Designing a minibinder against phage tail assembly chaperone G

The target is phage tail assembly chaperone G, from Enterococcus.

Target sequence: MLEIKHEELRLTVNNNGKPKTYVQSKIPMKRVLEYTEGEIGLFEKAAEQGREGASELELLDYRIGFVSKLFDDEDVTKEMLLEELDANEKEIIFDIINCRVLGNEKQEMVLSDDPKD

Starting binder sequence: SELAIAREMMIHLRLYLGLPADPGEVWRAMRRAVREGDREGLIEALREKGLSEEKVEQAMARFRELVQ

Co-folded model of the target and the binder:
Amino acid sequence: MLEIKHEELRLTVNNNGKPKTYVQSKIPMKRVLEYTEGEIGLFEKAAEQGREGASELELLDYRIGFVSKLFDDEDVTKEMLLEELDANEKEIIFDIINCRVLGNEKQEMVLSDDPKD
Amino acid sequence: SELAIAREMMIHLRLYLGLPADPGEVWRAMRRAVREGDREGLIEALREKGLSEEKVEQAMARFRELVQ
Repeated sequence: MLEIKHEELRLTVNNNGKPKTYVQSKIPMKRVLEYTEGEIGLFEKAAEQGREGASELELLDYRIGFVSKLFDDEDVTKEMLLEELDANEKEIIFDIINCRVLGNEKQEMVLSDDPKD
Repeated sequence: SELAIAREMMIHLRLYLGLPADPGEVWRAMRRAVREGDREGLIEALREKGLSEEKVEQAMARFRELVQ
């Protein structure tokens, strides 16, 4: 049985005491291609600079900018995400890219299992 | 070339084999596998990312195809 289920991507910001929520419910396949090309581009750039690969900061920065575009709303910008996301929420950027964009299974929070313990 | 092979491999891994979002170790291992022939290092990197043995073998088949 082939079954398609899509979780919504939601961003809620505080707009002077009144919450505003942005919703993205569908990520087209072209976004998967766009992400993959951009990620590869970071690694190719690093190689041109003599580095072994893109840094974690470069990847995070790219991913936040990419996620902002997923809402298809000009009010949702990379700058808004940088201002509105809690530091605890950087893992959600990972989850969005991994699960919603790339289509992988959700990675559970890995708590001290092997390979760590 | 090394970068062209690494690019094609990453496309394949991302689109077809379910490589998780953190690709850096695999990218470095691919470059070494092309430069130095260290194919076992690439296999180990793929396993560490949680790819099944079937997916690892599919990745290595693509890699061999690209390097010939």

All structures and binding effects here are predictions drawn from computer-modelled interfaces, and none has been measured.

1. Could W27Y, in the binder's second helix, weaken the interaction with the target? Prediction: yes, it likely weakens it. Trp27 rests against the target's Phe43 and hydrogen bonds to the backbone of its Glu52. Tyrosine keeps the aromatic contact but loses the bond, perhaps because its hydroxyl cannot stand in for the indole NH. The starting sequence remains the best design so far.

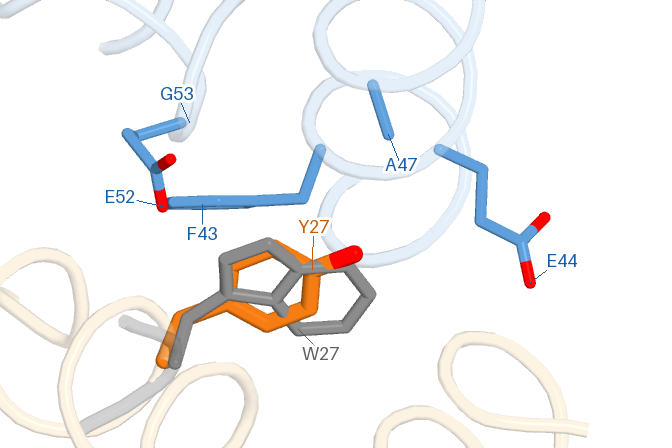
W27Y near the target's Phe43 and Glu52, with the old side chain gray, the new one orange and target residues blue. Throughout, dashed lines are the polar contacts of just the one model drawn; the text follows the consensus of the predictions, so the two can differ.

2. Do L3Y and R14Y, both in the first helix, weaken or strengthen binding? Prediction: they weaken it greatly. In the starting design, Leu3 touches the target's Ala47, while Arg14 lies along the target's Thr36 and Leu102 and forms a salt bridge with its Glu39. Tyrosine cannot supply that positive charge, but the model finds no reliable placement for this binder, so the new contacts are unknown. Neither substitution is kept.

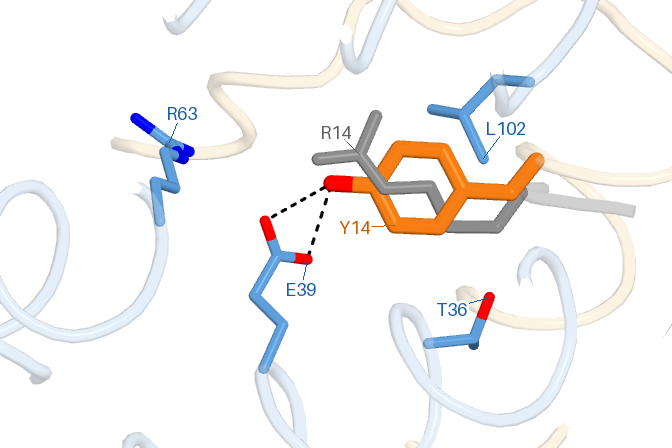
R14Y with the target's Thr36, Glu39, Arg63 and Leu102.

3. Do I11F and R14Q in the first helix, with L19I in the following loop, hurt binding? Prediction: yes, badly. Position 11 trades the target's Ile40 for its Thr36. Gln14 hydrogen bonds to the target's Thr36 and Glu39, but the salt bridge and the Leu102 contact go. Position 19 loses its backbone bond to the target's Asn104. A neutral amide may be a poor replacement for arginine, though any of these changes could contribute. All are dropped.

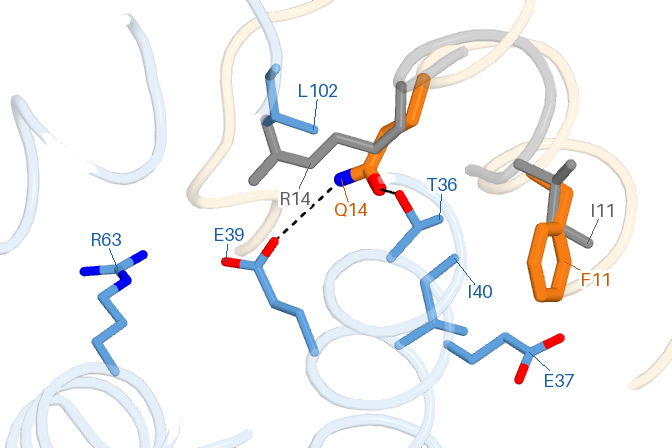
R14Q and I11F with the target's Thr36, Glu39, Ile40 and Leu102.

4. Could L15I and Y16R in the first helix, together with W27Y, weaken the interaction? Prediction: yes, they likely do. Leu15 sits against the target's Leu33, whereas isoleucine only grazes its Val32 and Thr36. Position 16 has no consistent partner either way. Tyr27 meets the target's Phe43 and Gly53 but again lacks the bond to Glu52. Since W27Y is unfavorable alone, the other substitutions need not be responsible. The starting design stays.

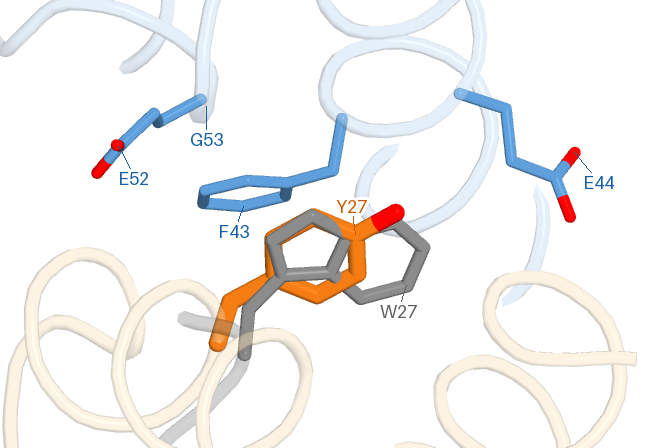
W27Y with the target's Phe43, Glu52 and Gly53.

5. Do R14G and the loop substitution G24N weaken or strengthen binding? Prediction: they weaken it sharply. Glycine removes the side chain that pairs with the target's Glu39, and it also tends to destabilize helices. Asn24 reaches the target's Gly53 and the backbone of Ala54, where Gly24 only skims Phe43. The binder settles differently, losing its links to the target's Leu33 and Glu37. The pair is discarded.

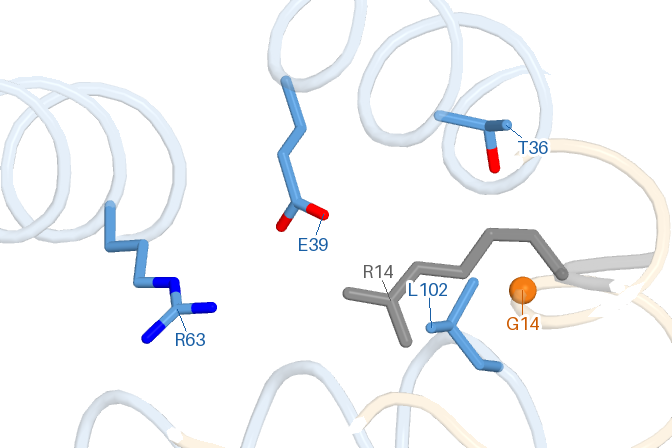
R14G with the target's Thr36, Glu39, Arg63 and Leu102.

6. Does P23N, in the binder's loop, hurt binding? Prediction: no, it helps. Pro23 leans on the target's Glu39 and Phe43, while asparagine instead hydrogen bonds to its Arg63. The binder's Arg14 gains a bond to the target's Thr36 and is no longer close to the like-charged Arg63. The binder's Ala21 gives up its bond to Arg63 and meets the target's Tyr35. A polar, less constrained residue probably lets the loop fit this charged patch better. This becomes the best design so far, and Asn23 is carried forward.

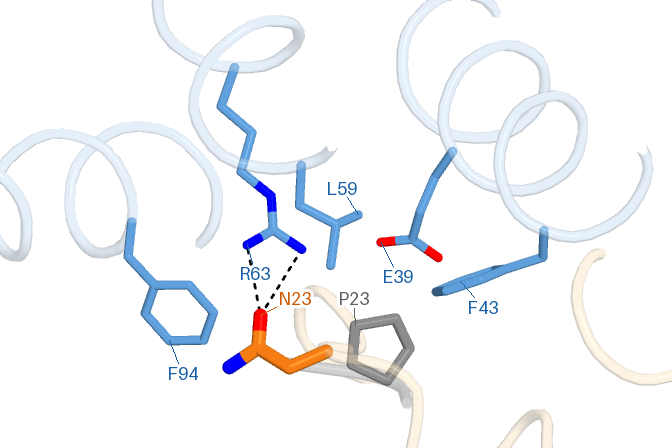
P23N with the target's Glu39, Phe43 and Arg63.

7. Could R7Y in the first helix, with G18N and N23Y in the loop, weaken the interaction? Prediction: yes, probably by a lot. Before the change, Arg7 covers the target's Ile40 and pairs with its Glu44, Gly18 brushes its Asn104, and Asn23 bonds to its Arg63. Disturbing polar links in separate places may be too much, but the modelled complex is too uncertain to show new contacts. Nothing is carried forward.

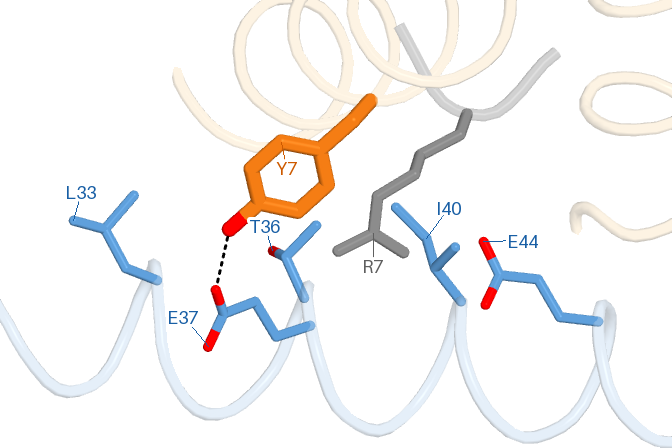
R7Y with the target's Glu37, Ile40 and Glu44.

8. Do L15Q, D22E and W27F weaken or strengthen binding? Prediction: they weaken it greatly. Polar Gln15 hardly reaches the target's Leu33, which leucine contacts well. In the loop, Glu22 keeps aspartate's backbone bonds to the target's Glu39 and Arg63 but loses its contact with Phe43. Phe27 retains the target's Phe43 but, unlike tryptophan, misses its Glu44. The combined loss of close packing is a plausible cause, and the best design so far is unchanged.

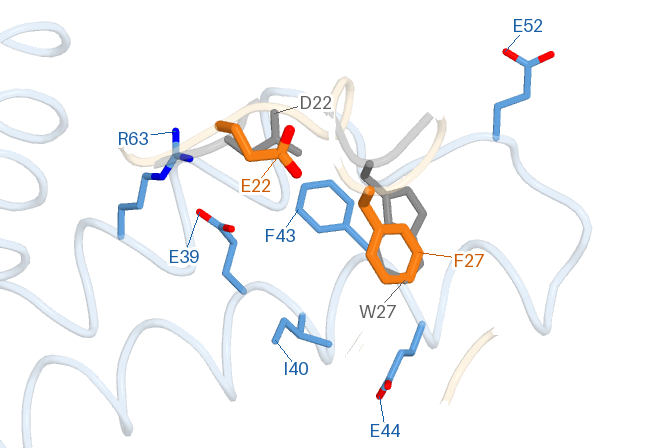
D22E and W27F with the target's Glu39, Phe43, Glu44 and Arg63.

9. Do the loop substitutions G18S and P20W hurt binding? Prediction: yes, severely. Positions 18 and 20 start at the fringe of the interface, near the target's Asn104. Ser18 stays marginal, but Trp20 lies against the target's Phe94 and Asn98 and hydrogen bonds to its Asp95. The binder moves, with Ala21 leaving the target's Tyr35 and Phe94 and Arg14 losing its bond to Thr36. The new contacts seem to come at the expense of the existing fit, and both substitutions are dropped.

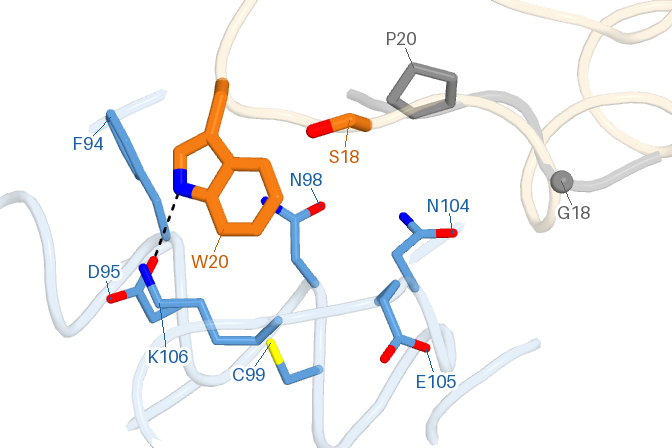
P20W and G18S near the target's Phe94, Asp95, Asn98 and Asn104, with the old binder laid onto the new pose.

10. Could L3K, R7L and D22M weaken the interaction? Prediction: unlikely; it should stay similar. Leu7 gives up arginine's salt bridge to the target's Glu44, but Lys3, a helical turn away, leaves the target's Ala47 and takes over that pairing. Met22 keeps the contact with the target's Phe43 and the backbone bond to its Glu39, though the loop's bonds to Arg63 go. Gains and losses may cancel, suggesting that Glu44 can be served from either position. The best design so far stays.

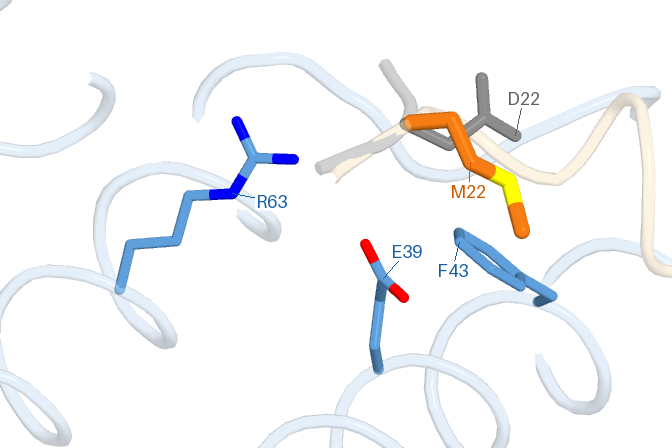
D22M with the target's Glu39, Phe43 and Arg63.

11. Do Y16R and N23P weaken or strengthen binding? Prediction: they weaken it greatly. Position 16 still makes no lasting contact. Restoring proline swaps the hydrogen bond to the target's Arg63 for contact with its Phe43, and the binder's Arg14 again lacks its bond to Thr36 and sits near Arg63. This largely reverses design 6 and points to the proline, although Y16R may add to the cost. Asn23 is retained.

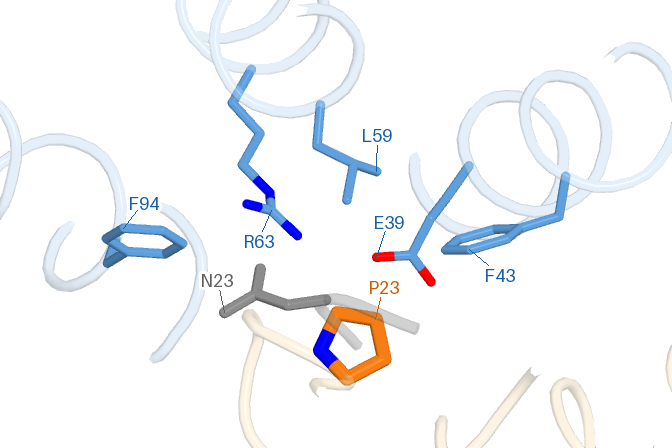
N23P with the target's Glu39, Phe43 and Arg63.

12. Does R14M hurt binding? Prediction: yes, badly. Methionine fits against the target's Tyr35 and Thr36, but lacks arginine's salt bridge to Glu39, hydrogen bond to Thr36 and contact with Leu102. Because this substitution is made alone, it is the clearest sign that a long nonpolar chain is insufficient here. The charged, hydrogen-bonding tip probably matters, and Arg14 stays.

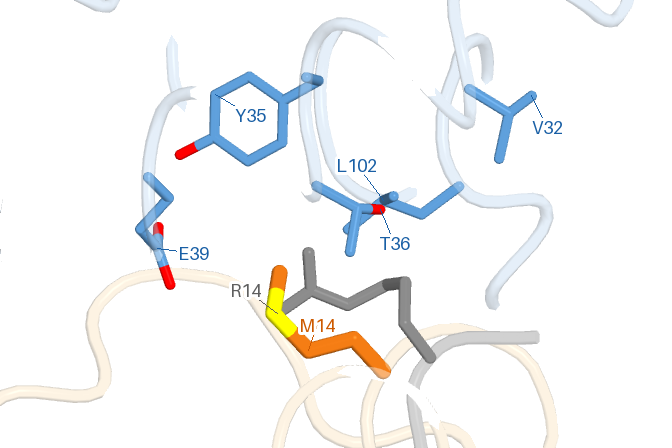
R14M with the target's Tyr35, Thr36, Glu39 and Leu102.

13. Could A21E in the loop and R31N in the second helix weaken the interaction? Prediction: yes, they likely do. Glu21 forms a salt bridge with the target's Arg63 and still touches its Phe94, but loses alanine's contact with Tyr35 and backbone bond to Asn98. The shorter Asn31 lacks arginine's bond to the backbone of the target's Glu52. A charge among aromatic residues may cost more than its salt bridge returns, although the substitutions are not tested separately. Neither is kept.

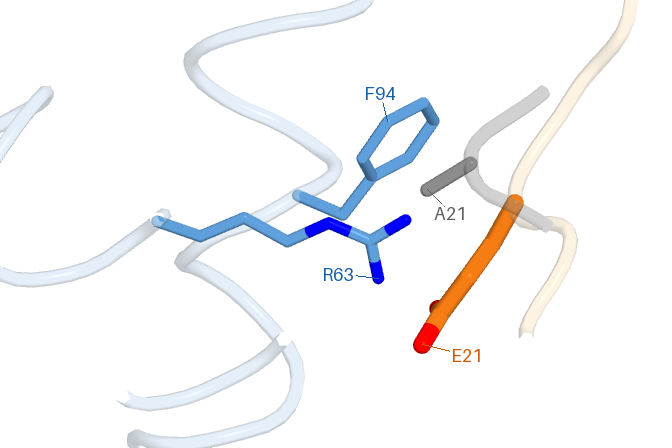
A21E with the target's Arg63 and Phe94, the old binder laid onto the new pose.

14. Does D22L weaken or strengthen binding? Prediction: it weakens it sharply. Leucine keeps the backbone bonds to the target's Glu39 and Arg63 and the contact with its Phe43, and it even removes a negative charge from beside Glu39. The contacts do not explain this result. Nor is charge a simple answer, since uncharged methionine is tolerated alongside the other changes in design 10. Asp22 stays.

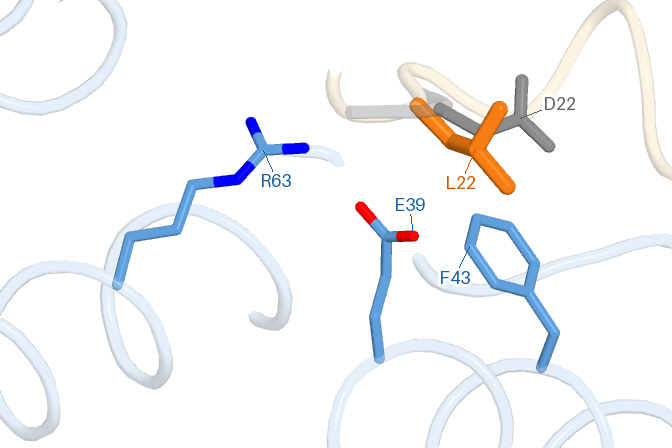
D22L with the target's Glu39, Phe43 and Arg63.

15. Do H12F in the first helix and A21M in the loop hurt binding? Prediction: no, they help. Position 12 has no regular target partner before or after. Met21 keeps alanine's contacts with the target's Tyr35 and Phe94 and its backbone bond to Asn98, and now also nestles against Arg63, Ile97 and Asn98. A flexible nonpolar chain plausibly fills this pocket better, though a contribution from Phe12 cannot be excluded. Both substitutions enter the best design so far.

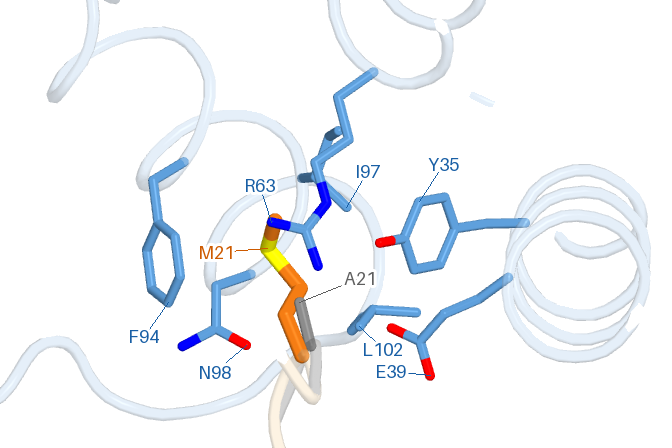
A21M with the target's Tyr35, Arg63, Phe94, Ile97 and Asn98.

16. Could L3Q, G24L and R28H weaken the interaction? Prediction: yes, probably by a large margin. In the best design so far, Leu3 meets the target's Ala47, Gly24 skims its Phe43, and Arg28, in the second helix, lies against its Glu52. Leucine might crowd the space that glycine leaves, but no dependable arrangement of the complex emerges, so the cause is unresolved. All are set aside.

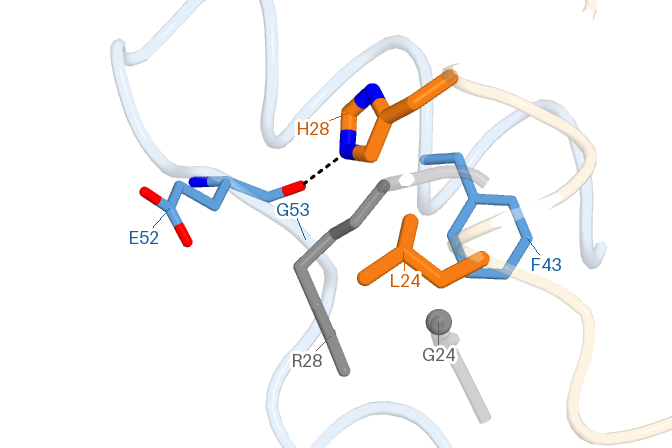
G24L and R28H with the target's Phe43, Glu52 and Gly53.

17. Does R39E, in the binder's third helix, weaken or strengthen binding? Prediction: neither; it holds steady. This position does not engage the target with either charge, which probably explains the indifference. The binder's Trp27 regains its bond to the backbone of the target's Glu52, without a clear predicted benefit. The best design so far is unchanged.

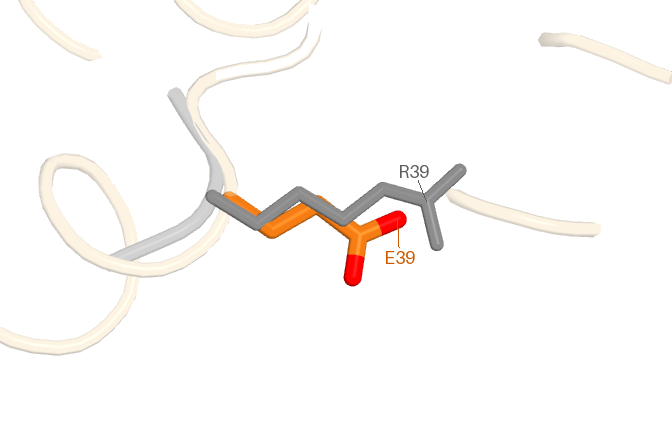
R39E, with no target residue close enough to be drawn.

18. Do L3I, R14M and L19A hurt binding? Prediction: yes, they do. Ile3 keeps the contact with the target's Ala47, and Ala19 makes a backbone bond to its Asn104, which Leu19 only brushes. Met14 lies against the target's Tyr35, Thr36 and Glu39 without a salt bridge, and the binder's Asp22 and Asn23 lose their bonds to the target's Arg63. Given design 12, the missing arginine is the likeliest cause. None is adopted.

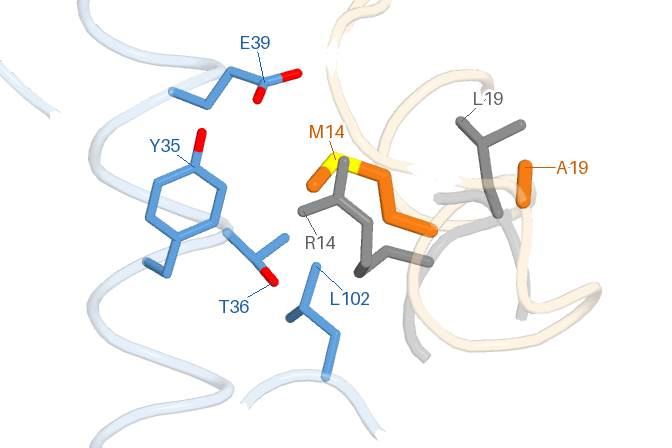
R14M and L19A with the target's Tyr35, Thr36, Glu39 and Leu102.

19. Could M30L and V34E in the second helix, together with R39E, weaken the interaction? Prediction: unlikely; they should strengthen it. None of these positions holds a stable target contact before or after. The binder's Leu3 gains contact with the target's Glu44, while its Arg31 loses bonds to the backbone of the target's Arg51 and Glu52. These changes do not readily explain the gain, which may come through the binder's own fold. R39E alone is neutral, so M30L, V34E or the combination is implicated. All are carried forward.

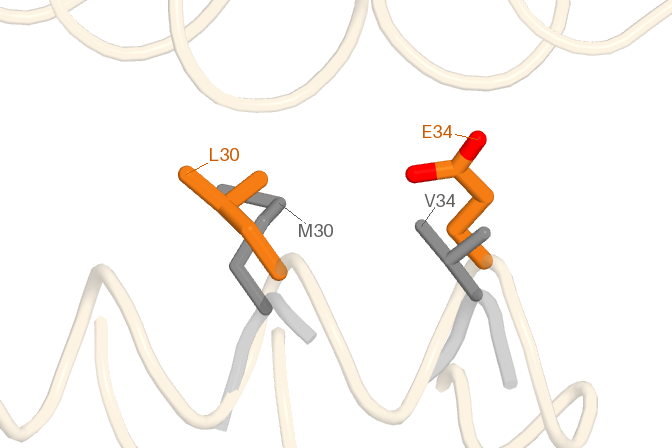
M30L and V34E, with no target residue close enough to be drawn.

Design 19 is the best overall. It carries H12F, A21M, P23N, M30L, V34E and R39E, has a confidently modelled interface, and is predicted to bind far better than the starting design.

Final binder sequence: SELAIAREMMIFLRLYLGLPMDNGEVWRALRRAEREGDEEGLIEALREKGLSEEKVEQAMARFRELVQ

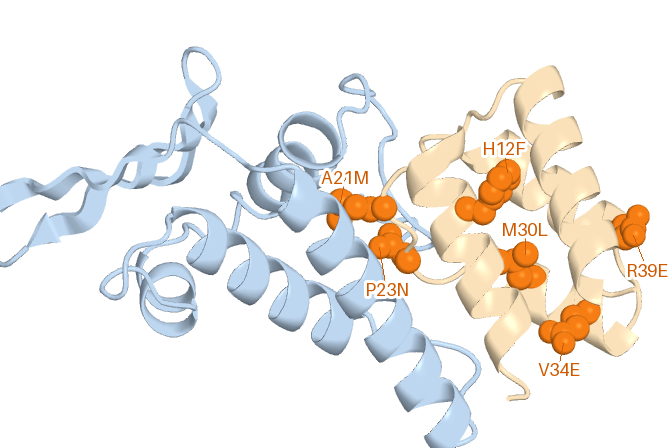
The whole final complex, with the target pale blue, the binder pale orange and the side chains that differ from the start as orange spheres.

Along the binder's first helix, the predictions favor arginine at position 14, paired with the target's Glu39 and bonded to its Thr36. Every design that replaces it fares worse. A positive side chain also faces the target's Glu44, from Arg7 or possibly from lysine at position 3. Nonpolar residues complete this face, with the binder's Met10 and Ile11 on the target's Ile40, Leu15 on its Leu33 and Leu3 on its Ala47.

In the loop, the predictions favor methionine at position 21, in the pocket lined by the target's Tyr35, Phe94 and Ile97, followed by aspartate at 22 and asparagine at 23 beside the target's Arg63. In the second helix, they favor tryptophan at 27 against the target's Phe43.

The clearest things to avoid are methionine at position 14, leucine at 22, proline at 23 and tyrosine at 27. Replacing the binder's Gly18 or Gly24, or placing tryptophan at 20 or glutamate at 21, also looks unfavorable, although those changes are tested only in combination.